The starting design is a nanobody modelled against a DUF3168 domain-containing protein from Zavarzinia.

Target: MIDPVIARLKATAMPPLRLIEGMAELASLAGKQPRAMPAAYVVPLDERAEPAATTLRVRQRVTVTFGVIVIARNVSDLGRGGASLADLAPVREAVRAALLGWGEGDGVTDSPITFAGGQVLDADAGLVAWQDSFTTALYYQQS

Starting nanobody: DVQLVESGGGLVQPGGSLRLSCAASESFPEYSILAWYRQGPGEQRELVAVIIGRDSTYYADSVKGRFTISRDNAKNMVYLLMSNLRPEDTAVYYCNRGIWNPWGQGTQVTVSS

Predicted structure:
């Protein structure tokens, strides 16, 4: 379900985002910066299955957590480093607006997407990476 | 900054196996990005494998099916299990955390007959 989330963000959060990619592209940065910013990287984080409830046909609810990592310029007032978090707020708001409550109505997820938490992931050289995590559900079942 | 120390490299014959280890000076957050990279002689550093969250993994095509990345949060360790090694896997291997953490010294893997 990562690719549908990327497509949703491309349709609804550009602008303010200039680039939206996945896990392979994030890992390939290898200490460099995105080719356009603000950038977002949609990554899988965790899946946790509930016990299967039926013996006739396996069906189980899986809680899925994914991350949206925003990379933007770390604009520091007088070189202090703290003010750059305010520059992230409109970008993070756009991501939340695109994703909160979305997914189930479009057949992408089996429950609405909800916000799970956020934190600074990394910072360096005039850049900041902020990770917001989101939770949803999928049903995995025997075909 | 988190200090990372790679170990477990060495000389191995083609078809052999090695397990690389990466020790961190601090605990890894639950959703941290952990990765292995490699750099061959005269080459740019390239991605080998990444693990994010508990068990979400991605592998470069050149190593898929042969290498396995894993993490042990209780020991602050990241591992790379390398199987069916080939001469083209010869490189210095680096682990990293996050996106911009400083690189360690790496560990040399040499695959030759």
């Amino acid at each position: 379900m990562i690719d549908p989330v990327i497509a949703r963000l491309k349709a609804t959060a550009m602008p303010p985002l200039r680039l939206i990619e996945g896990m392979a592209e994030l890992a390939s940065l290898a200490g460099k910066q995105p080719r356009a910013m603000p950038a977002a990287y949609v990554v899988p984080l965790d899946e946790r299955a509930e016990p299967a409830a039926t013996t006739l046909r396996v069906r189980q609810r899986v809680t899925v957590t994914f991350g949206v990592i925003v990379i933007a310029r770390n604009v520091s007032d007088l070189g202090r480093g703290g003010a750059s978090l305010a520059d992230l707020a409109p970008v993070r708001e756009a991501v939340r607006a695109a994703l909160l409550g979305w997914g189930e109505g479009d057949g992408v997820t089996d429950s609405p997407i909800t916000f799970a938490g956020g934190q600074v992931l990394d910072a360096d050289a005039g850049l900041v990476a902020w990770q917001d995590s989101f939770t949803t559900a999928l049903y995995y079942q025997q075909s | 900054d988190v200090q990372l120390v790679e170990s477990g490299g060495g000389l191995v014959q083609p078809g052999g196996s090695l397990r690389l280890s990466c020790a961190a000076s601090e605990s890894f957050p639950e959703y941290s990005i952990l990765a292995w990279y490699r750099q061959g002689p005269g080459e740019q550093r390239e991605l080998v494998a990444v693990i994010i969250g508990r068990d979400s993994t991605y592998y470069a095509d050149s190593v898929k099916g042969r290498f396995t990345i894993s993490r042990d949060n209780a020991k602050n360790m990241v591992y790379l299990l390398m199987s069916n090694l080939r001469p083209e896997d010869t490189a210095v291997y680096y682990c990293n955390r996050g996106i911009w953490n400083p690189w360690g010294q790496g560990t040399q893997v040499t695959v030759s007959s």

Numbering runs sequentially along each chain and follows no antibody scheme. The binder's CDR2 loop lies against target M23 and A24 and the strand from V43 to R48. In CDR3, I99 and W100 both hydrogen-bond to target D122, and W100 nestles among target residues including I71, L127 and A129. CDR1 touches target L26, L45, T65 and L121, while the framework covers target A27 and A30. All structures and binding effects here are computed rather than measured, and may be mistaken.

## Step 1: All three loops

Binder Y31 rests on target L45 and T65, G53 grazes L45, and R97 grazes L121. What do Y31F, G53R and R97H do?

Result: Predicted affinity falls, and the starting design remains the current lead. F31 touches target L45 and Q131, H97 makes no lasting contact, and R53 reaches target L45 and D46. R53 also sits near target R48, so charge repulsion may contribute.

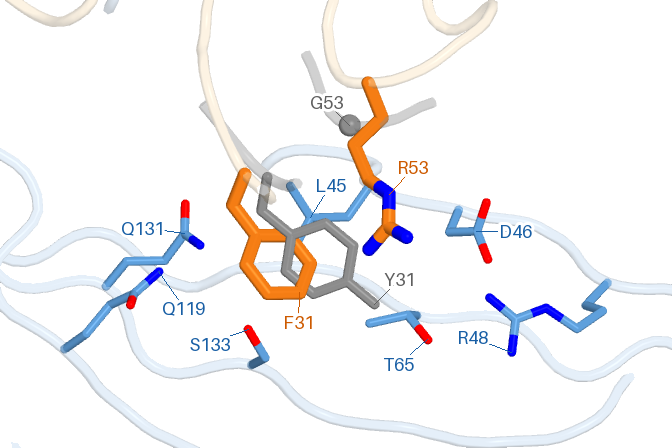
Y31F and G53R near target L45, D46, R48 and Q131, with old side chains gray, new ones orange and target residues blue. Dashes in these pictures mark polar contacts in a single prediction; only those that persist from model to model count as bonds in the text.

## Step 2: Moving a glycine

Binder Y31 touches target L45 and T65, V50 touches M23 and A27, S56 hydrogen-bonds to the P44 backbone, and G98 brushes D122. How do Y31I, V50I, S56G and G98E fare?

Result: The set is expected to hurt and is dropped. E98 gains a hydrogen bond to target A27, but I31 and G56 hardly reach the target, and binder R54 loses its salt bridge to target D46. A looser CDR2 may outweigh the gain.

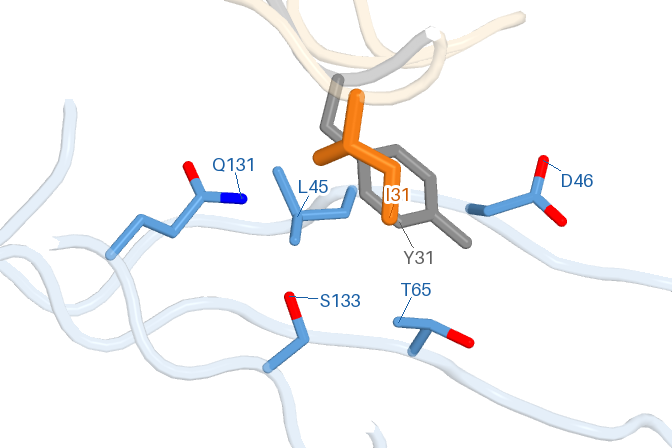
Y31I beside target L45, D46 and T65.

## Step 3: Leucine, phenylalanine and lysine

Binder Y58 lies on target M23 and A24, while G53 and R97 only skim L45 and L121, respectively. What follows from G53L, Y58F and R97K?

Result: Predicted affinity is about unchanged, and the current lead stays. L53 meets target L45 and D46, F58 keeps only A24, and K97 has no stable partner. The added packing may offset hydrogen bonds lost to target P44 and E47.

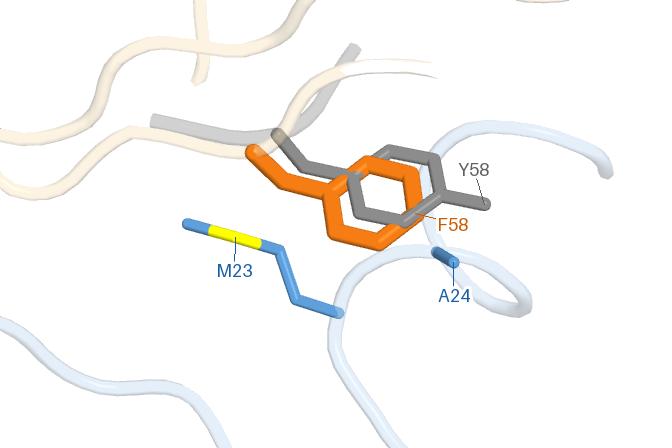
Y58F beside target M23 and A24.

## Step 4: Facing the helix

Binder V50 contacts target M23 and A27, T57 grazes M23, and Y58 covers M23 and A24. Do V50T, T57Y and Y58I matter?

Result: They are predicted to be harmless but are not kept. I58 covers the same target pair, while T50 only brushes target A27 and Y57 only M23. Position 58 apparently can do without an aromatic ring.

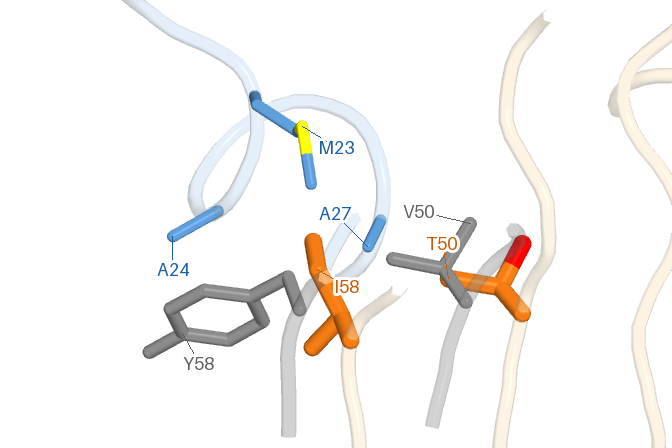
Y58I and V50T near target M23, A24 and A27.

## Step 5: A ring at position 56

Binder S56 touches target P44 and hydrogen-bonds to its backbone. What happens with S56F?

Result: Predicted affinity rises, making this the current lead. F56 gives up the hydrogen bond but lies along target P44, L45, D46 and E47, and binder Y31 and R54 gain packing against D46. Broad coverage of this strand seems worth more than serine's polar contact.

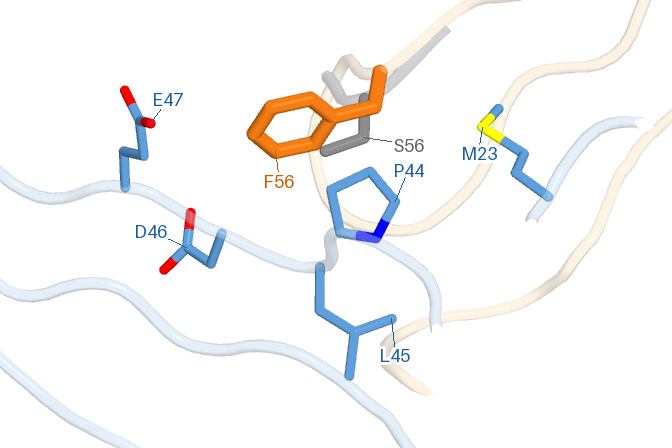
S56F alongside target P44, L45, D46 and E47.

## Step 6: Three aromatic residues

Binder Y31 touches target L45 and D46, F56 spans P44 to E47, and W100 sits among I71, L127 and A129. What comes of Y31F, F56S and W100F?

Result: The combination is computed to be strongly unfavorable and is discarded. No reliable bound arrangement emerges, so there are no contacts to interpret. It reverses step 5, and phenylalanine may underfill the tryptophan site.

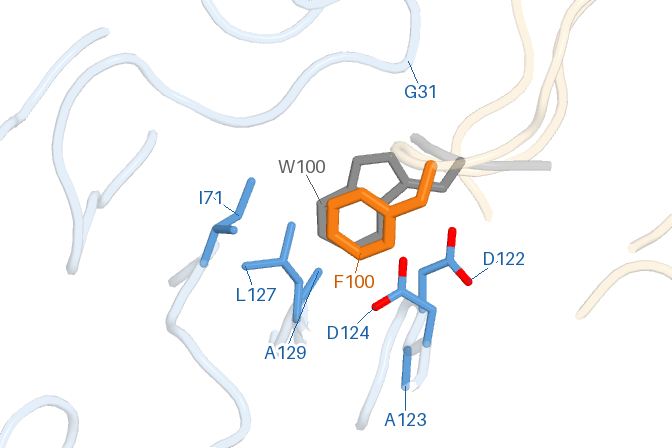
W100F among target I71, D122, L127 and A129.

## Step 7: Threonine in CDR3

Binder I99 rests against target L26 and uses its backbone to hydrogen-bond with target G31 and D122. How does I99T fare?

Result: Predicted affinity falls sharply, so I99 stays. T99 touches target L121 instead and loses both hydrogen bonds, and binder R54 loses its backbone bond to target L45. The smaller, polar side chain probably seats the loop poorly on this hydrophobic patch.

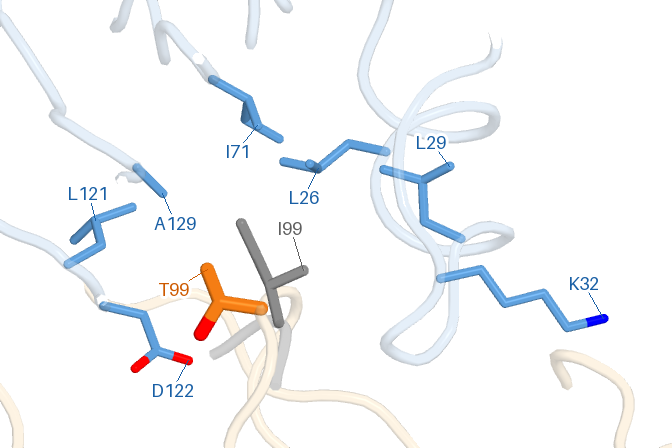
I99T near target L26, L121 and D122.

## Step 8: Within CDR1

Binder F28 and S32 make no lasting target contact, and I33 touches target L26. What do F28S, S32I and I33M bring?

Result: The trio is expected to help and joins the current lead. M33 reaches both target L26 and A27, while S28 and I32 remain without steady partners. Flexible methionine may fit the helix better, though its effect is not isolated.

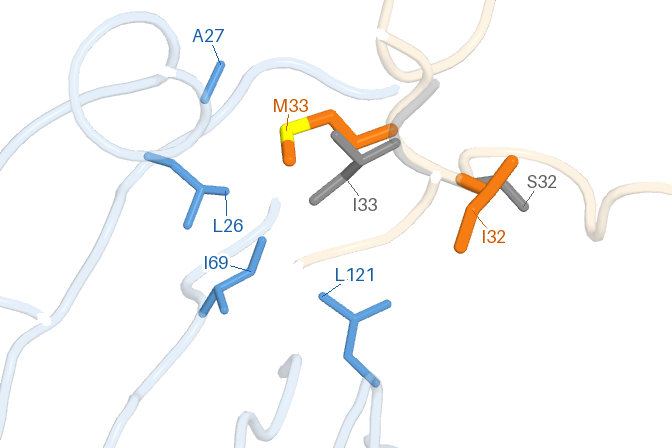
I33M and S32I near target L26, A27 and L121.

## Step 9: Across the binding face

Binder Y31 touches target L45 and now hydrogen-bonds to D46, V50 meets A27, and G98 and N101 skim D122. What is the effect of Y31Q, V50I, G98H and N101M?

Result: They are predicted to be very harmful and are dropped. Q31 and M101 lack steady contacts, while I50 and H98 match their predecessors. Binder M33 loses target A27 and I99 loses target L26, suggesting that added bulk disturbs packing on the helix.

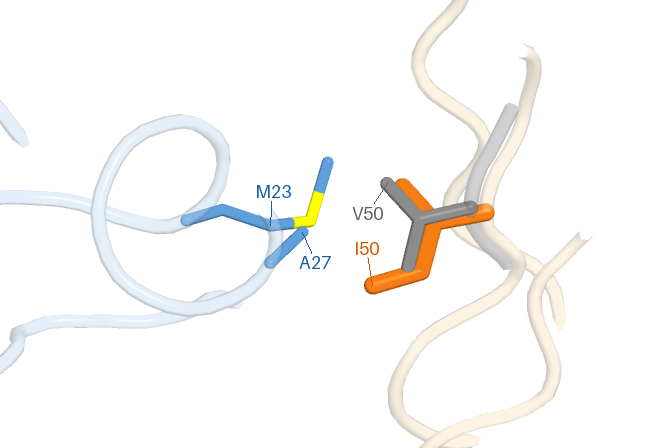
V50I beside target M23 and A27.

## Step 10: Redistributing charge

Binder P29 and E30 have no stable target partners. R54 forms a salt bridge with target D46, and Y58 touches target A24. What about P29G, E30I, R54G and Y58K?

Result: Predicted affinity decreases greatly, and the current lead stands. G54 keeps the backbone bond to target L45 but cannot form the salt bridge, and K58 only grazes the helix. Binder R97 gains a salt bridge to target D122 as I99 loses its bond there. Losing the arginine and loosening two loops with glycine may both cost.

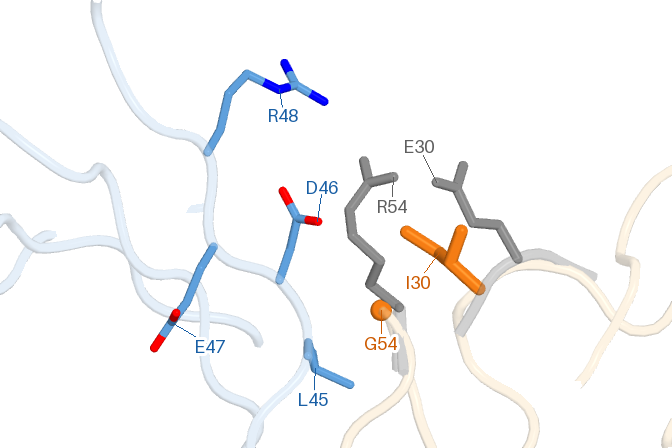
R54G and E30I, shown with target L45, D46, E47 and R48.

## Step 11: Size and branching

Binder V50 touches target A27, F56 covers P44 to E47, and I99 meets L26 and D122. How do V50Y, F56T and I99L change things?

Result: These substitutions are expected to hurt badly and are not kept. The binder cannot be placed with confidence, so contacts offer no explanation. Crowding at 50, lost coverage at 56 and altered branching at 99 are all candidates.

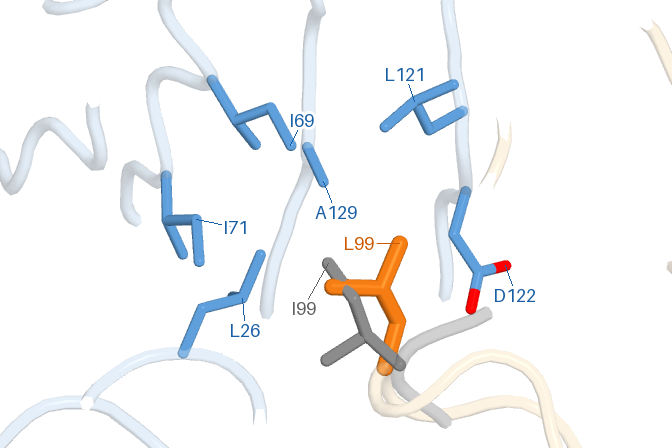
I99L near target L26, I71, L121 and D122.

## Step 12: Along CDR2

Binder R54 bonds with target L45 and D46, F56 lines the same strand, and Y58 touches target A24. What do R54K, F56L and Y58N do?

Result: Predicted affinity falls steeply, leaving the current lead in place. Again, no dependable complex emerges. Lysine preserves charge and leucine hydrophobicity, so shape may matter here, although Y58N could also be responsible.

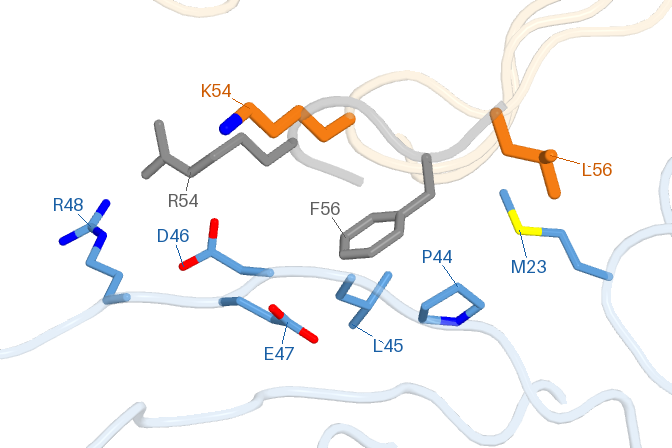
F56L and R54K along target P44 to R48.

## Step 13: One methyl group

Binder T57 makes only glancing contact with target M23. Does T57S make a difference?

Result: The substitution is computed to be roughly neutral and is not carried forward. S57 grazes target M23 just as lightly, suggesting that the methyl group contributes little.

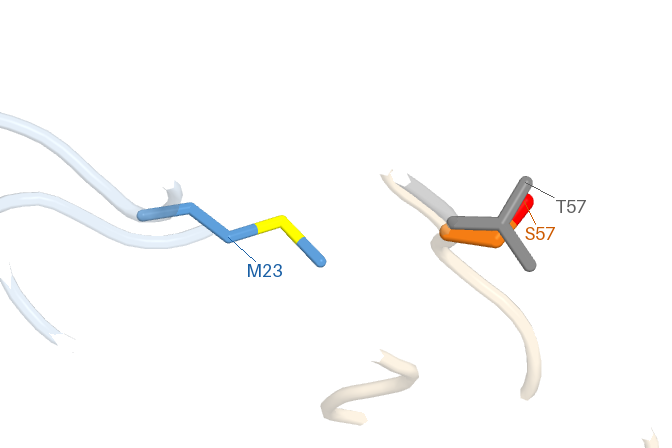
T57S beside target M23.

## Step 14: Rearranging the rings

Binder Y31 contacts target L45 and D46, V50 contacts A27, F56 spans P44 to E47, and Y58 meets A24. How do Y31D, V50W, F56A and Y58D fare?

Result: The set is computed to be highly unfavorable and is discarded. D31 loses contact, A56 keeps only target P44, and W50 and D58 shift to target M23. Binder Y37 also loses target A30. Reduced strand coverage and bulk at 50 are plausible causes.

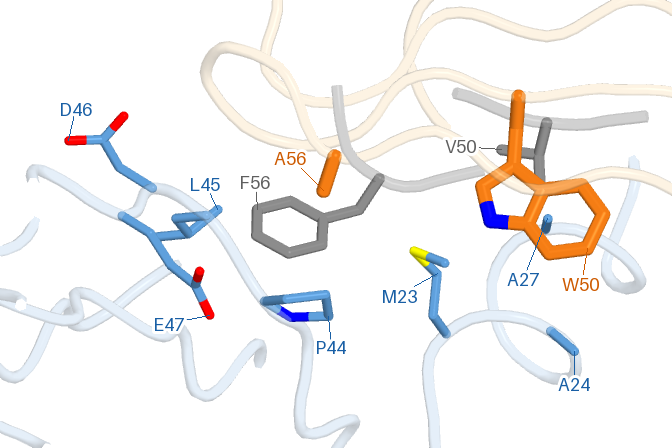
F56A and V50W near target M23, A27, P44 and D46.

## Step 15: Amides, valine and glutamate

Binder E30 has no steady partner, Y31 contacts target L45 and D46, T57 brushes M23, and Y58 touches A24. What follows from E30N, Y31N, T57V and Y58E?

Result: Predicted affinity increases, and all four enter the current lead. N30 skims target Q119 to L121, N31 makes no lasting contact, and E58 lies against target M23, which V57 brushes. Binder I32 now presses on target L121, and I99 on D122. The loops may settle more snugly, but no single substitution can take the credit.

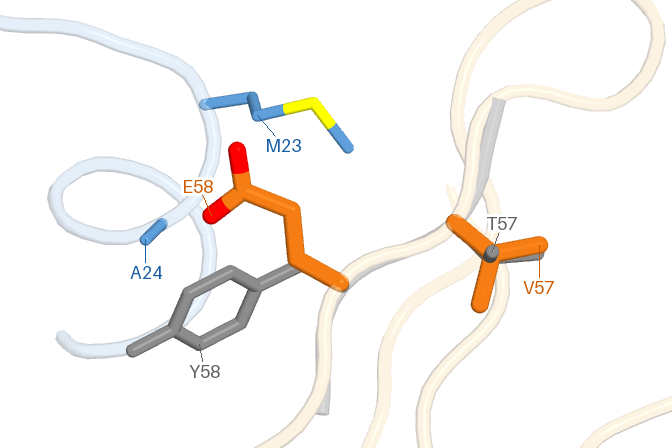
Y58E and T57V beside target M23 and A24.

## Step 16: Two serines and a leucine

Binder I32 touches target L121, M33 touches L26 and A27, and F56 covers P44 to D46. What happens with I32S, M33L and F56S?

Result: A large decrease in predicted affinity leaves the current lead unchanged. L33 keeps both helix contacts, but S32 loses target L121. S56 touches target M23 and regains the P44 hydrogen bond while giving up L45 and D46. Lost packing at 32 and 56 is the likely cost, consistent with step 5.

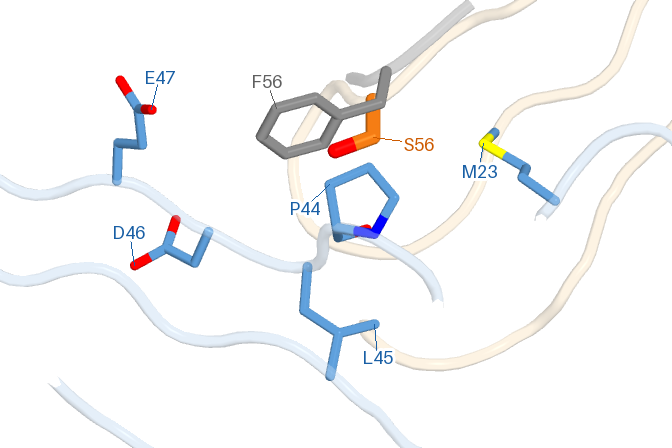
F56S near target M23, P44, L45 and D46.

## The best design and what the target favors

The best design comes from step 15 and carries F28S, E30N, Y31N, S32I, I33M, S56F, T57V and Y58E. Its predicted affinity is far above that of the start, and its interface is modelled with confidence.

Final nanobody: DVQLVESGGGLVQPGGSLRLSCAASESSPNNIMLAWYRQGPGEQRELVAVIIGRDFVEYADSVKGRFTISRDNAKNMVYLLMSNLRPEDTAVYYCNRGIWNPWGQGTQVTVSS

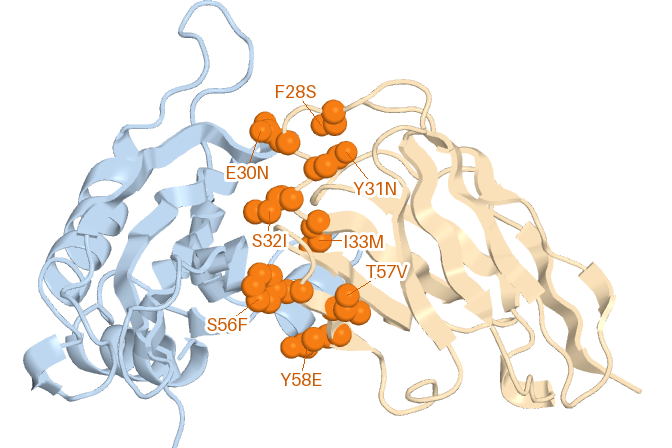
The final complex, with the target pale blue, the binder pale orange and side chains that differ from the start as orange spheres.

The predictions favor a binder that holds the target's P44 to E47 strand with CDR2 and the region around target L26 and D122 with CDR3. Single substitutions give the clearest support to a broad aromatic side chain at binder position 56 and hydrophobic isoleucine at 99. The predictions also favor keeping W100 for its extensive packing and R54 for its salt bridge to target D46, though both are changed only in combinations.

Around these anchors, the favored binder has hydrophobic I32 and M33 facing target L121 and the helix, and a small side chain at 50. Its unchanged framework residues Y37, L47 and W103 cover target A27 and A30. Binder position 57 appears tolerant, and neither 31 nor 58 needs a ring. The predictions argue against shrinking 56 or putting threonine at 99 and, less directly, against enlarging 50 or 98 or replacing R54 or W100.